Q: What chemical problem does this site pose for a binder? The target is a DNA replication complex GINS family protein from Candidatus Aenigmatarchaeota archaeon, and the binder is a minibinder of 63 residues.
Target sequence: MAEEETITFEYIREIQREEQKIHSLSKIPEDFFDKVKVYLRHKEHLSKRKKDVDASMEMRNIRRIIEDIFNRRETKIMEQAIISVRTGIIPENLTELEKEFFEAVIDFLKRQREITINRLFGIDNKKKDEEAEEQEIEFLEDAEDFIGIDLKKYGPYHKGDIVFIPKENAQLFIKTGKAKEIEGE
Starting binder sequence: NNLSPEERRELIEFLERQIRNSKTMVAMLERFGDPNDPGDRRLKEFNEELIPVLEEMLREAQQ

Backbone model:
Amino acid sequence: MAEEETITFEYIREIQREEQKIHSLSKIPEDFFDKVKVYLRHKEHLSKRKKDVDASMEMRNIRRIIEDIFNRRETKIMEQAIISVRTGIIPENLTELEKEFFEAVIDFLKRQREITINRLFGIDNKKKDEEAEEQEIEFLEDAEDFIGIDLKKYGPYHKGDIVFIPKENAQLFIKTGKAKEIEGE
Amino acid sequence: NNLSPEERRELIEFLERQIRNSKTMVAMLERFGDPNDPGDRRLKEFNEELIPVLEEMLREAQQ
């Protein structure tokens, strides 16, 4: 693409206006915030050379607009994460840094749903699951990855692997001859 | 959605694998589980409830 895209005040205002107007994330350049950083440094440098009130007020206004864009996008990412946990739908127009944030929020929300699901089924495991009851086993054959009773991913594992997994899952592998219990005796 | 074609393929393969695994666990618990063992019951119920959730996720991933 163009090696240097010039960001103007008008462009920043346009981005703000779109973020204010639409409910979903608007499309912004991947390096938008990096380019805004460069823009602010140049404007600050020019403002110091002019040493007038108008330049100082302009800088303050620019910073406020940029912060507004960031705050609005942050809110939308949080809202979309709630939807994504339910539906699997991934929002469009995330930057790379925003994608990392989105994934972290998703992980947190999934853990909260695990806690709620355990409570809904009325299992005494809730009282024990705060110190997750796991069992140490040795696999006697290869095993594909699986979702444990705690909604976490386990594996894949290989013959001879010694691992900790939820007791309920471990007992099934032992009962079917795919793993053996490791005793502390 | 925002998944690359490769990421979508990986998600579909993962979901298909987990559906098979959960169905196998239910079948193994029906054949080899102890119906009086609360752990076996909880694991069977867990997987029975997980399967339709995974199947819905798979349908959405395939759109």

A: The site is mixed. A greasy strip runs along the target's strands, through F146, I147, I149 and L151, and continues onto a helix at L172 and F173. Charge surrounds it: acids at E144, D145 and E168, lysines at K153 and K175. A binder has to cover the grease and still answer each charge.

The starting binder does this with two helices. On helix 1, R17 forms a salt bridge with the target's D145, Q18 hydrogen-bonds around D145 and I147, and M25 rests against F146 and L172. On helix 2, L43, F46 and L50 cover greasy residues, while R42 pairs with E168. D37, in the loop, and D40, at the start of helix 2, both pair with K175.

Everything discussed here, structures and outcomes alike, is computed by a model and not measured. Each mutant is built on the running best, and replaces it only if predicted to be better.

Q: Start with D40, one of the two acids facing the target's K175. Would the binder bind better or worse after D40S?

A: Worse, according to the prediction, so the starting design remains the running best. D40 has a salt bridge with K175, and S40 has no steady contact with the target. The neighbouring salt bridge from D37 to K175 disappears too. A likely reason is charge: serine is neutral and cannot pair with a lysine as aspartate does.

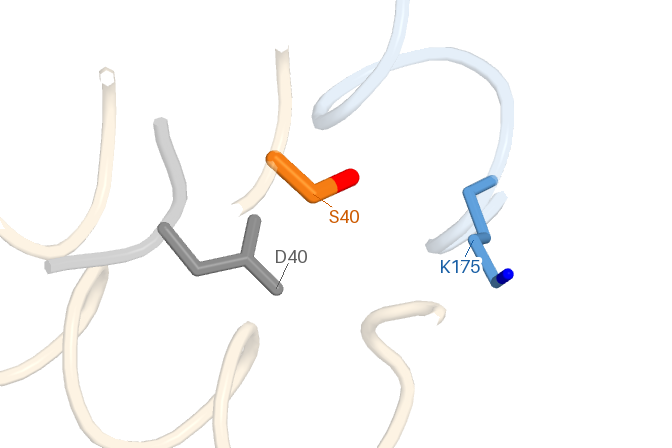
D40S on the binder, with the target's K175. In every panel, a dashed line is a polar contact in that particular model; the text counts only contacts that most of the models share.

Q: Next, a triple mutant: N1L+Q18H+D40Y. N1 is in the loop before helix 1 and touches nothing steadily; Q18 and D40 both hold the target. Good or bad for binding?

A: Bad, and by a large margin in the prediction; the running best is unchanged. The model cannot place this mutant on the target with any confidence, so there are no new contacts to read. The mutations remove both Q18's hydrogen bonds and D40's charge, which may be why, but the three cannot be separated here.

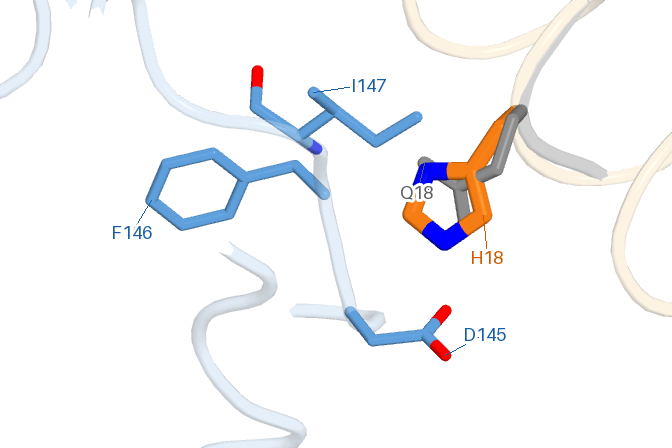
Q18H, laid onto the earlier design's pose, with the target's D145, F146 and I147.

Q: Take Q18 alone, then. It sits on helix 1, hydrogen-bonding to D145 and to the backbone of D145 and I147, and lying against F146 and I147. Tell me whether Q18N leaves the binder binding the target better or worse than the running best.

A: Worse, the model predicts, and the starting design stays in place. N18 keeps only its contact with I147; the hydrogen bonds and the contact with F146 are gone. Asparagine carries the same amide group on a shorter side chain, so the probable problem is reach.

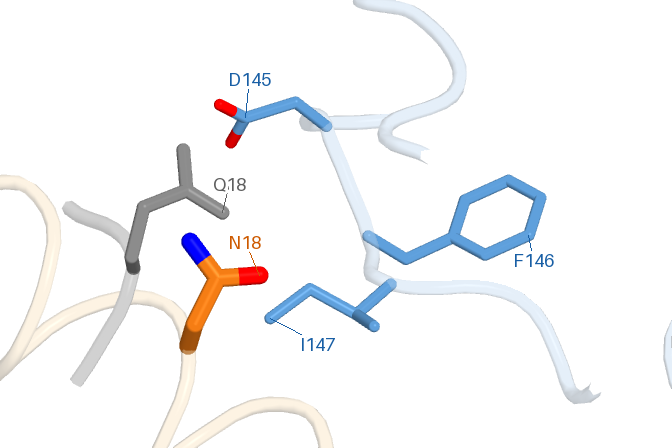
Q18N on the binder, with the target's D145, F146 and I147.

Q: Now M25, further along helix 1, against the target's F146 and L172. Any binding penalty from M25F?

A: None; it's a predicted bonus, and this mutant becomes the running best. F25 keeps the contacts with F146 and L172 and adds one with F173. The binder also shifts somewhat on the target. A broad aromatic side chain plausibly suits a pocket lined with two phenylalanines and a leucine.

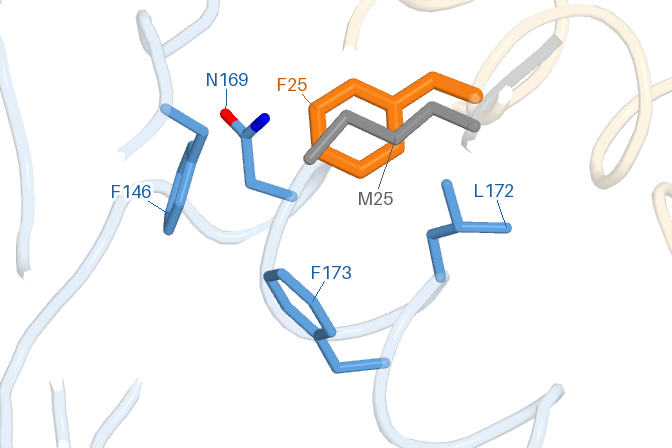
M25F on the binder, with the target's F146, N169, L172 and F173.

Q: With F25 carried forward, I would like to ask whether L29T+N47Y+M57E is bad news for the binding of the binder. L29 is on helix 1 against L172; N47 and M57 are on helix 2, without steady contacts.

A: No, it's good news in the prediction, and the triple mutant is the new running best. Y47 gains hydrogen bonds to N169 and to the backbone of I147. T29 still touches L172, and E57 touches nothing steadily. As the pose shifts, M28 picks up L172 while F46 lets go of I147. Y47's new bonds are the clearest gain, since tyrosine offers both a ring and a polar hydroxyl, but the mutations came together and none can be credited alone.

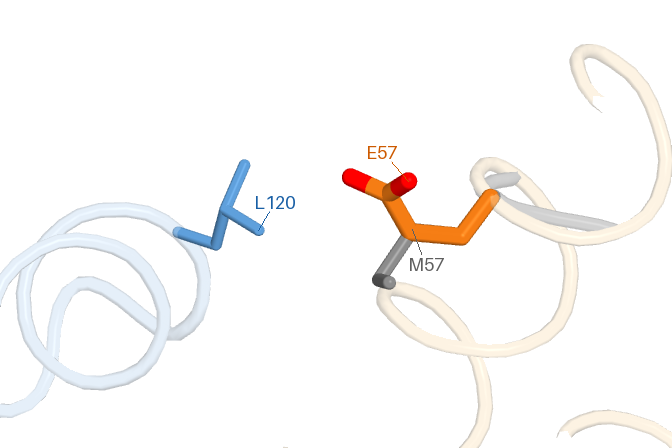
M57E, with the old binder laid onto the new pose, and the target's L120.

Q: What if position 47 goes back to asparagine, with a charge swap nearby? E49 is also on helix 2 and has no steady contact. Would the binder bind better or worse after Y47N+E49K?

A: Worse, it is predicted, so Y47 and E49 stay. N47 loses the hydrogen bonds to N169 and the I147 backbone, and K49 finds no steady partner. T29 also loses its contact with L172. The lost tyrosine bonds are a reasonable explanation, though E49K may contribute.

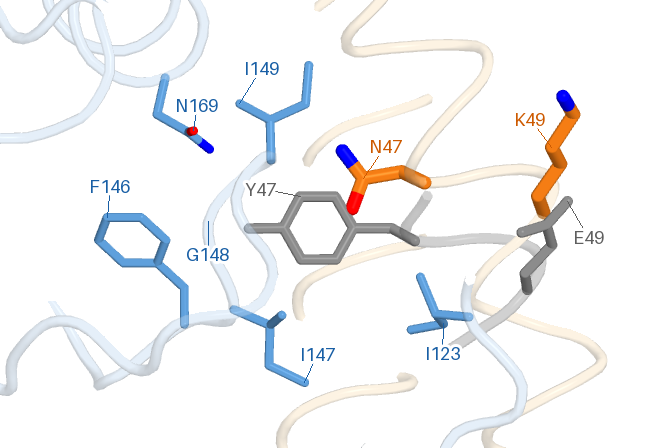
Y47N and E49K on the binder, with the target's I123, F146, I147, G148, I149 and N169.

Q: Back to helix 1, where M28 touches L172 and T176, and A27 beside it touches nothing steadily. Good or bad for binding: A27E+M28H?

A: Good, by the model's estimate, and this double mutant becomes the running best. The contacts don't say why: H28 touches the same L172 and T176 that M28 did, and E27 makes no steady contact. Both mutations add polarity, but which of them helps, and how, remains open.

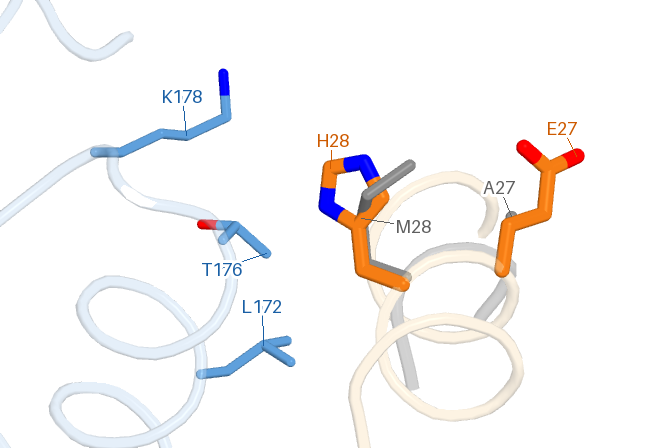
M28H and A27E on the binder, with the target's L172, T176 and K178.

Q: N2 lies in the loop ahead of helix 1, free of the target. Tell me whether N2K leaves the binder binding the target better or worse than the running best.

A: Neither; predicted binding looks about equal, and N2 is kept. K2 makes only slight contact with the target's H23 and E79, and the pose shifts a little. Lysine's charge is opposite to that of E79, but so faint a contact probably adds little.

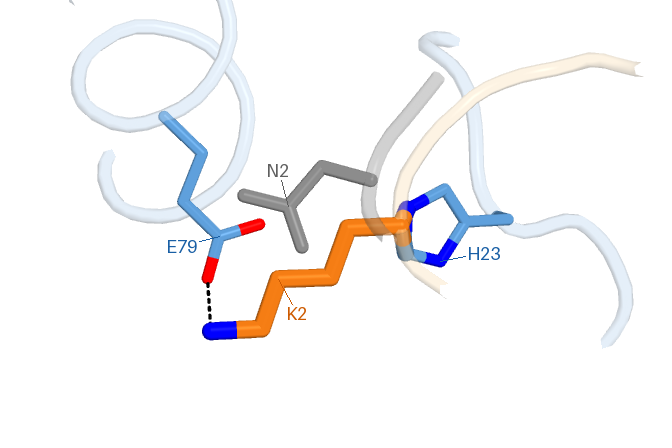
N2K, with the old binder laid onto the new pose, and the target's H23 and E79.

Q: Consider three polar residues made greasy: R17W+N21F+E49V. R17 pairs with D145 and touches E144, N21 hydrogen-bonds to E144 and to the backbone of D145, and E49 just grazes D124. Any binding penalty?

A: Yes, a large predicted penalty, and the running best stands. The model finds no placement for this mutant that it trusts, so the new contacts cannot be read. Trading a positive and a polar side chain for greasy ones beside two acids is a plausible cause, but the shares of the three mutations are unknown.

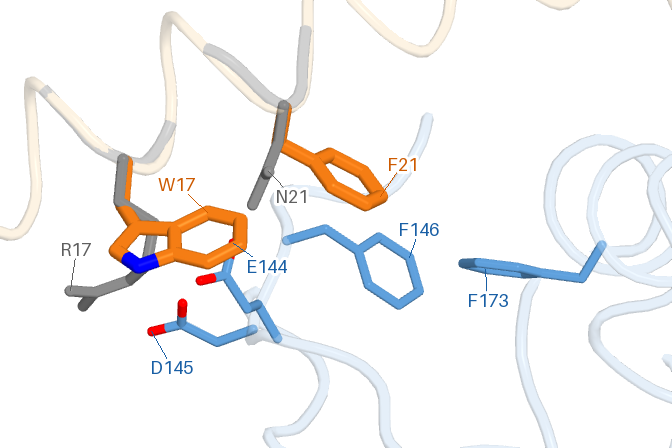
N21F and R17W, laid onto the earlier design's pose, with the target's E144, D145, F146 and F173.

Q: L54 is far along helix 2, lightly touching I147. I would like to ask whether L54E is bad news for the binding of the binder.

A: Yes, it's bad news in the prediction, and L54 is retained. E54 has no steady contact with the target, and the pose shifts. The contact lost is small, but a charged side chain is likely to be a poor match for a greasy isoleucine.

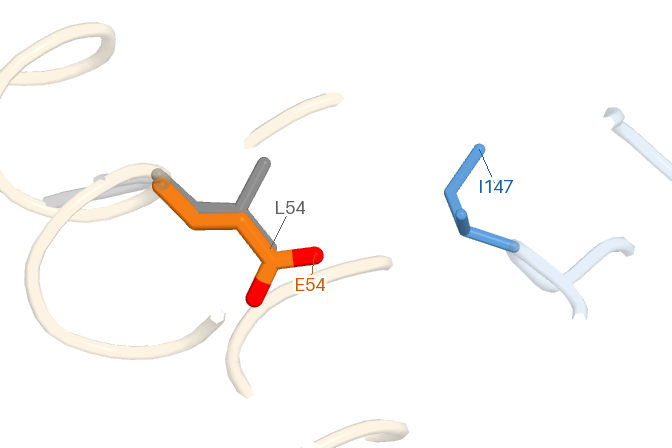
L54E, with the old binder laid onto the new pose, and the target's I147.

Q: Another triple on helix 1: R17Y+H28L+F32D. R17 faces E144 and D145, H28 touches L172 and T176, and F32 touches T176. Would the binder bind better or worse?

A: Much worse, the model expects, so all three residues stay as they were. Y17 does engage the acids, touching both and hydrogen-bonding to E144 and the backbone of D145, but the salt bridge with D145 is gone. Q18 loses its hydrogen bonds to D145, and F14 loses K153. L28 and D32 touch the same residues as before. Losing arginine's positive charge near two acids fits the result, without proving that R17Y is to blame.

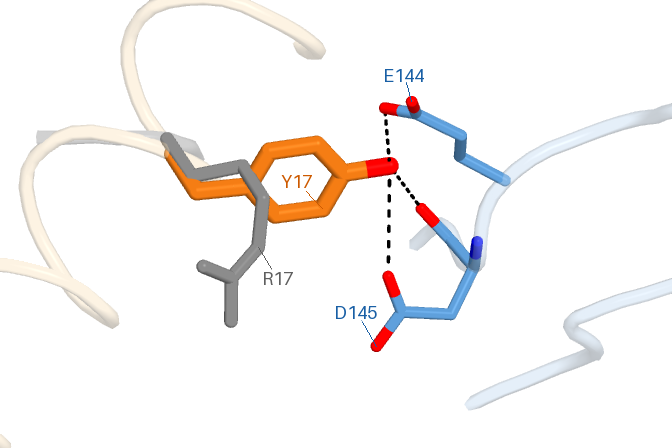
R17Y, with the old binder laid onto the new pose, and the target's E144 and D145.

Q: Good or bad for binding: F25L+D40S+E56R? F25 sits among F146, L172 and F173, D40 pairs with K175, and E56, on helix 2, has no steady contact.

A: Bad, with a large predicted loss; nothing is carried forward. L25 has only a light touch on L172. S40 has no steady contact, D37 again loses K175, and Q18 loses F146. R56 gains nothing. The smaller side chain at 25 and the missing charge at 40 probably both cost something, but this mutant cannot divide the blame.

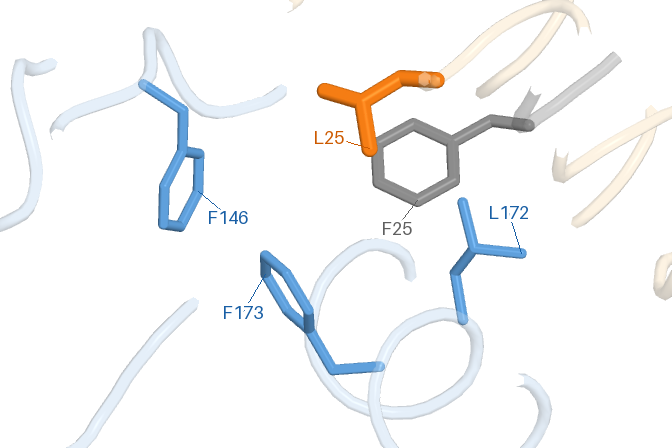
F25L on the binder, with the target's F146, L172 and F173.

Q: L43, on helix 2, touches I149, E168, N169 and L172. Tell me whether L43I leaves the binder binding the target better or worse than the running best.

A: Worse, by prediction, and L43 remains. I43 keeps E168, N169 and L172 but loses I149, and D37 loses its salt bridge with K175. Leucine and isoleucine are equally greasy and equal in size, so the difference presumably lies in the shape of the side chain.

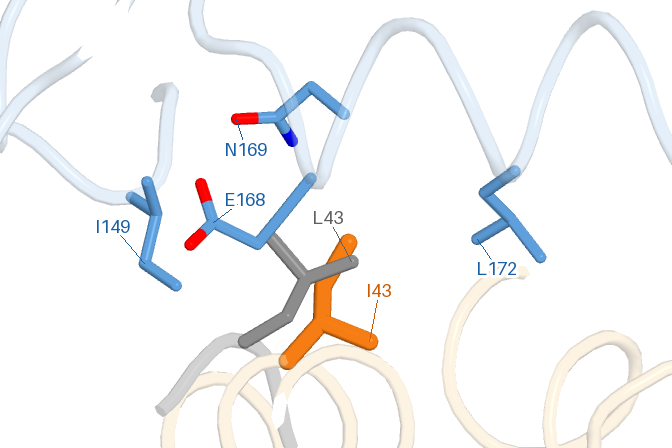
L43I on the binder, with the target's I149, E168, N169 and L172.

Q: F46, one turn further on, covers I123, G148, I149 and L151. Any binding penalty from F46S?

A: Yes, a heavy one in the model's view, so F46 stays. S46 keeps only I149. Elsewhere, T29 loses L172 and D37 loses K175. A small polar serine most likely leaves much of this greasy surface uncovered.

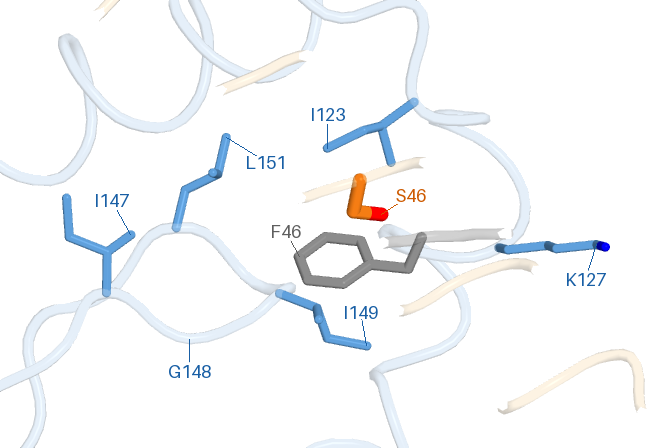
F46S on the binder, with the target's I123, K127, I147, G148, I149 and L151.

Q: F32D appeared earlier in a triple mutant. Now it comes alone, near the end of helix 1, where F32 touches T176. I would like to ask whether it is bad news for the binding of the binder.

A: No, neither good nor bad: the predicted binding is about the same, and F32 is kept. D32 still touches T176, and E49 gains a contact with the target's F121. This position apparently does not depend on an aromatic ring.

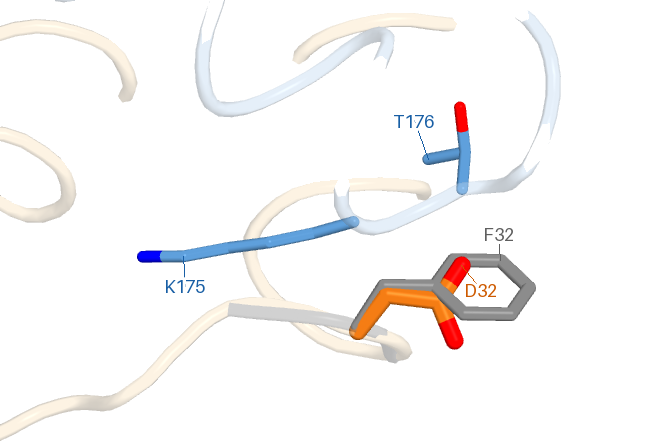
F32D, with the old binder laid onto the new pose, and the target's K175 and T176.

Q: Would the binder bind better or worse after Q18V+H28L? Both positions are on helix 1, Q18 at D145, F146 and I147, H28 at L172 and T176.

A: Far worse, the prediction says, and the running best holds. V18 touches only I147 and makes none of glutamine's hydrogen bonds, while L28 keeps the contacts of H28. The pose shifts, and T29 loses L172 and D37 loses K175. Valine's lack of polarity is the likelier problem, though H28L cannot be cleared.

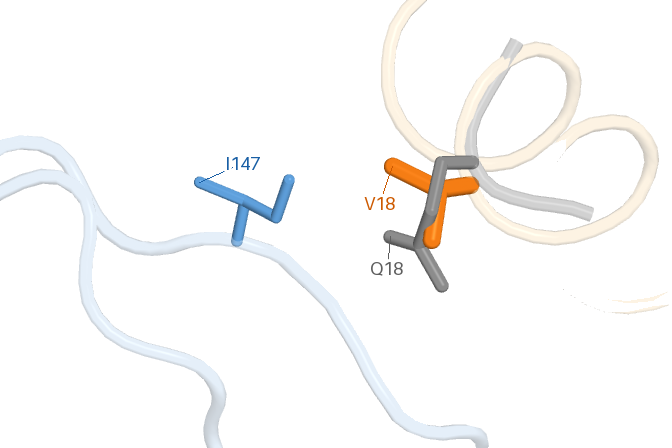
Q18V, with the old binder laid onto the new pose, and the target's I147.

Q: Finally, F25 alone, among F146, L172 and F173. Good or bad for binding: F25K?

A: Bad, and the predicted loss is large, so F25 stays. K25 still touches F146 and L172 but loses F173. A positive charge is probably unwelcome in such a greasy setting.

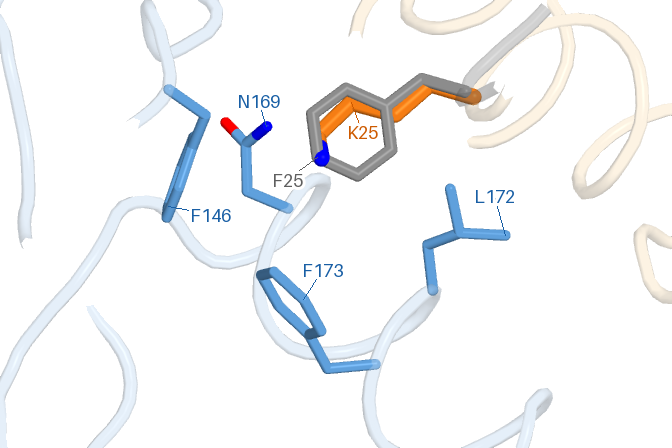
F25K on the binder, with the target's F146, N169, L172 and F173.

Q: Which design is the overall best?

A: It is the mutant that arrived with A27E+M28H. Relative to the start it carries M25F, A27E, M28H, L29T, N47Y and M57E, and it is predicted to bind far better than the starting design.
Final binder sequence: NNLSPEERRELIEFLERQIRNSKTFVEHTERFGDPNDPGDRRLKEFYEELIPVLEEELREAQQ

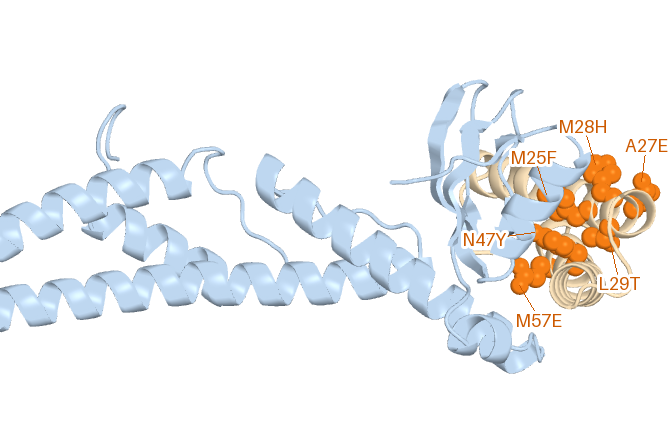
The whole final complex, target in pale blue and binder in pale orange, with the side chains that differ from the start as orange spheres.

Q: What, then, does this target want from a binder?

A: The predictions favor greasy side chains of the right shape over the greasy strip. Position 25 favors phenylalanine: it improves on methionine, and lysine is far worse. Position 46 needs a large greasy residue rather than serine, position 43 prefers leucine to isoleucine, and position 54 should not become glutamate.

Around that strip, polarity has to match. Position 18 wants glutamine, long enough to reach D145 and the I147 backbone; every replacement tried there does worse, although only asparagine was tested alone. Position 40 wants an acid for K175, and D37 seems to share that job. Near E144 and D145, the predictions favor keeping R17 and N21, though they were changed only alongside other residues. Tyrosine at 47 looks useful for its bonds to N169 and the I147 backbone, and histidine at 28 looks acceptable or better, both with the same caution.

Positions 2 and 32 appear tolerant. What to avoid is greasy residues facing the acids, charge buried against F146 and L172, and the loss of the acids that answer K175.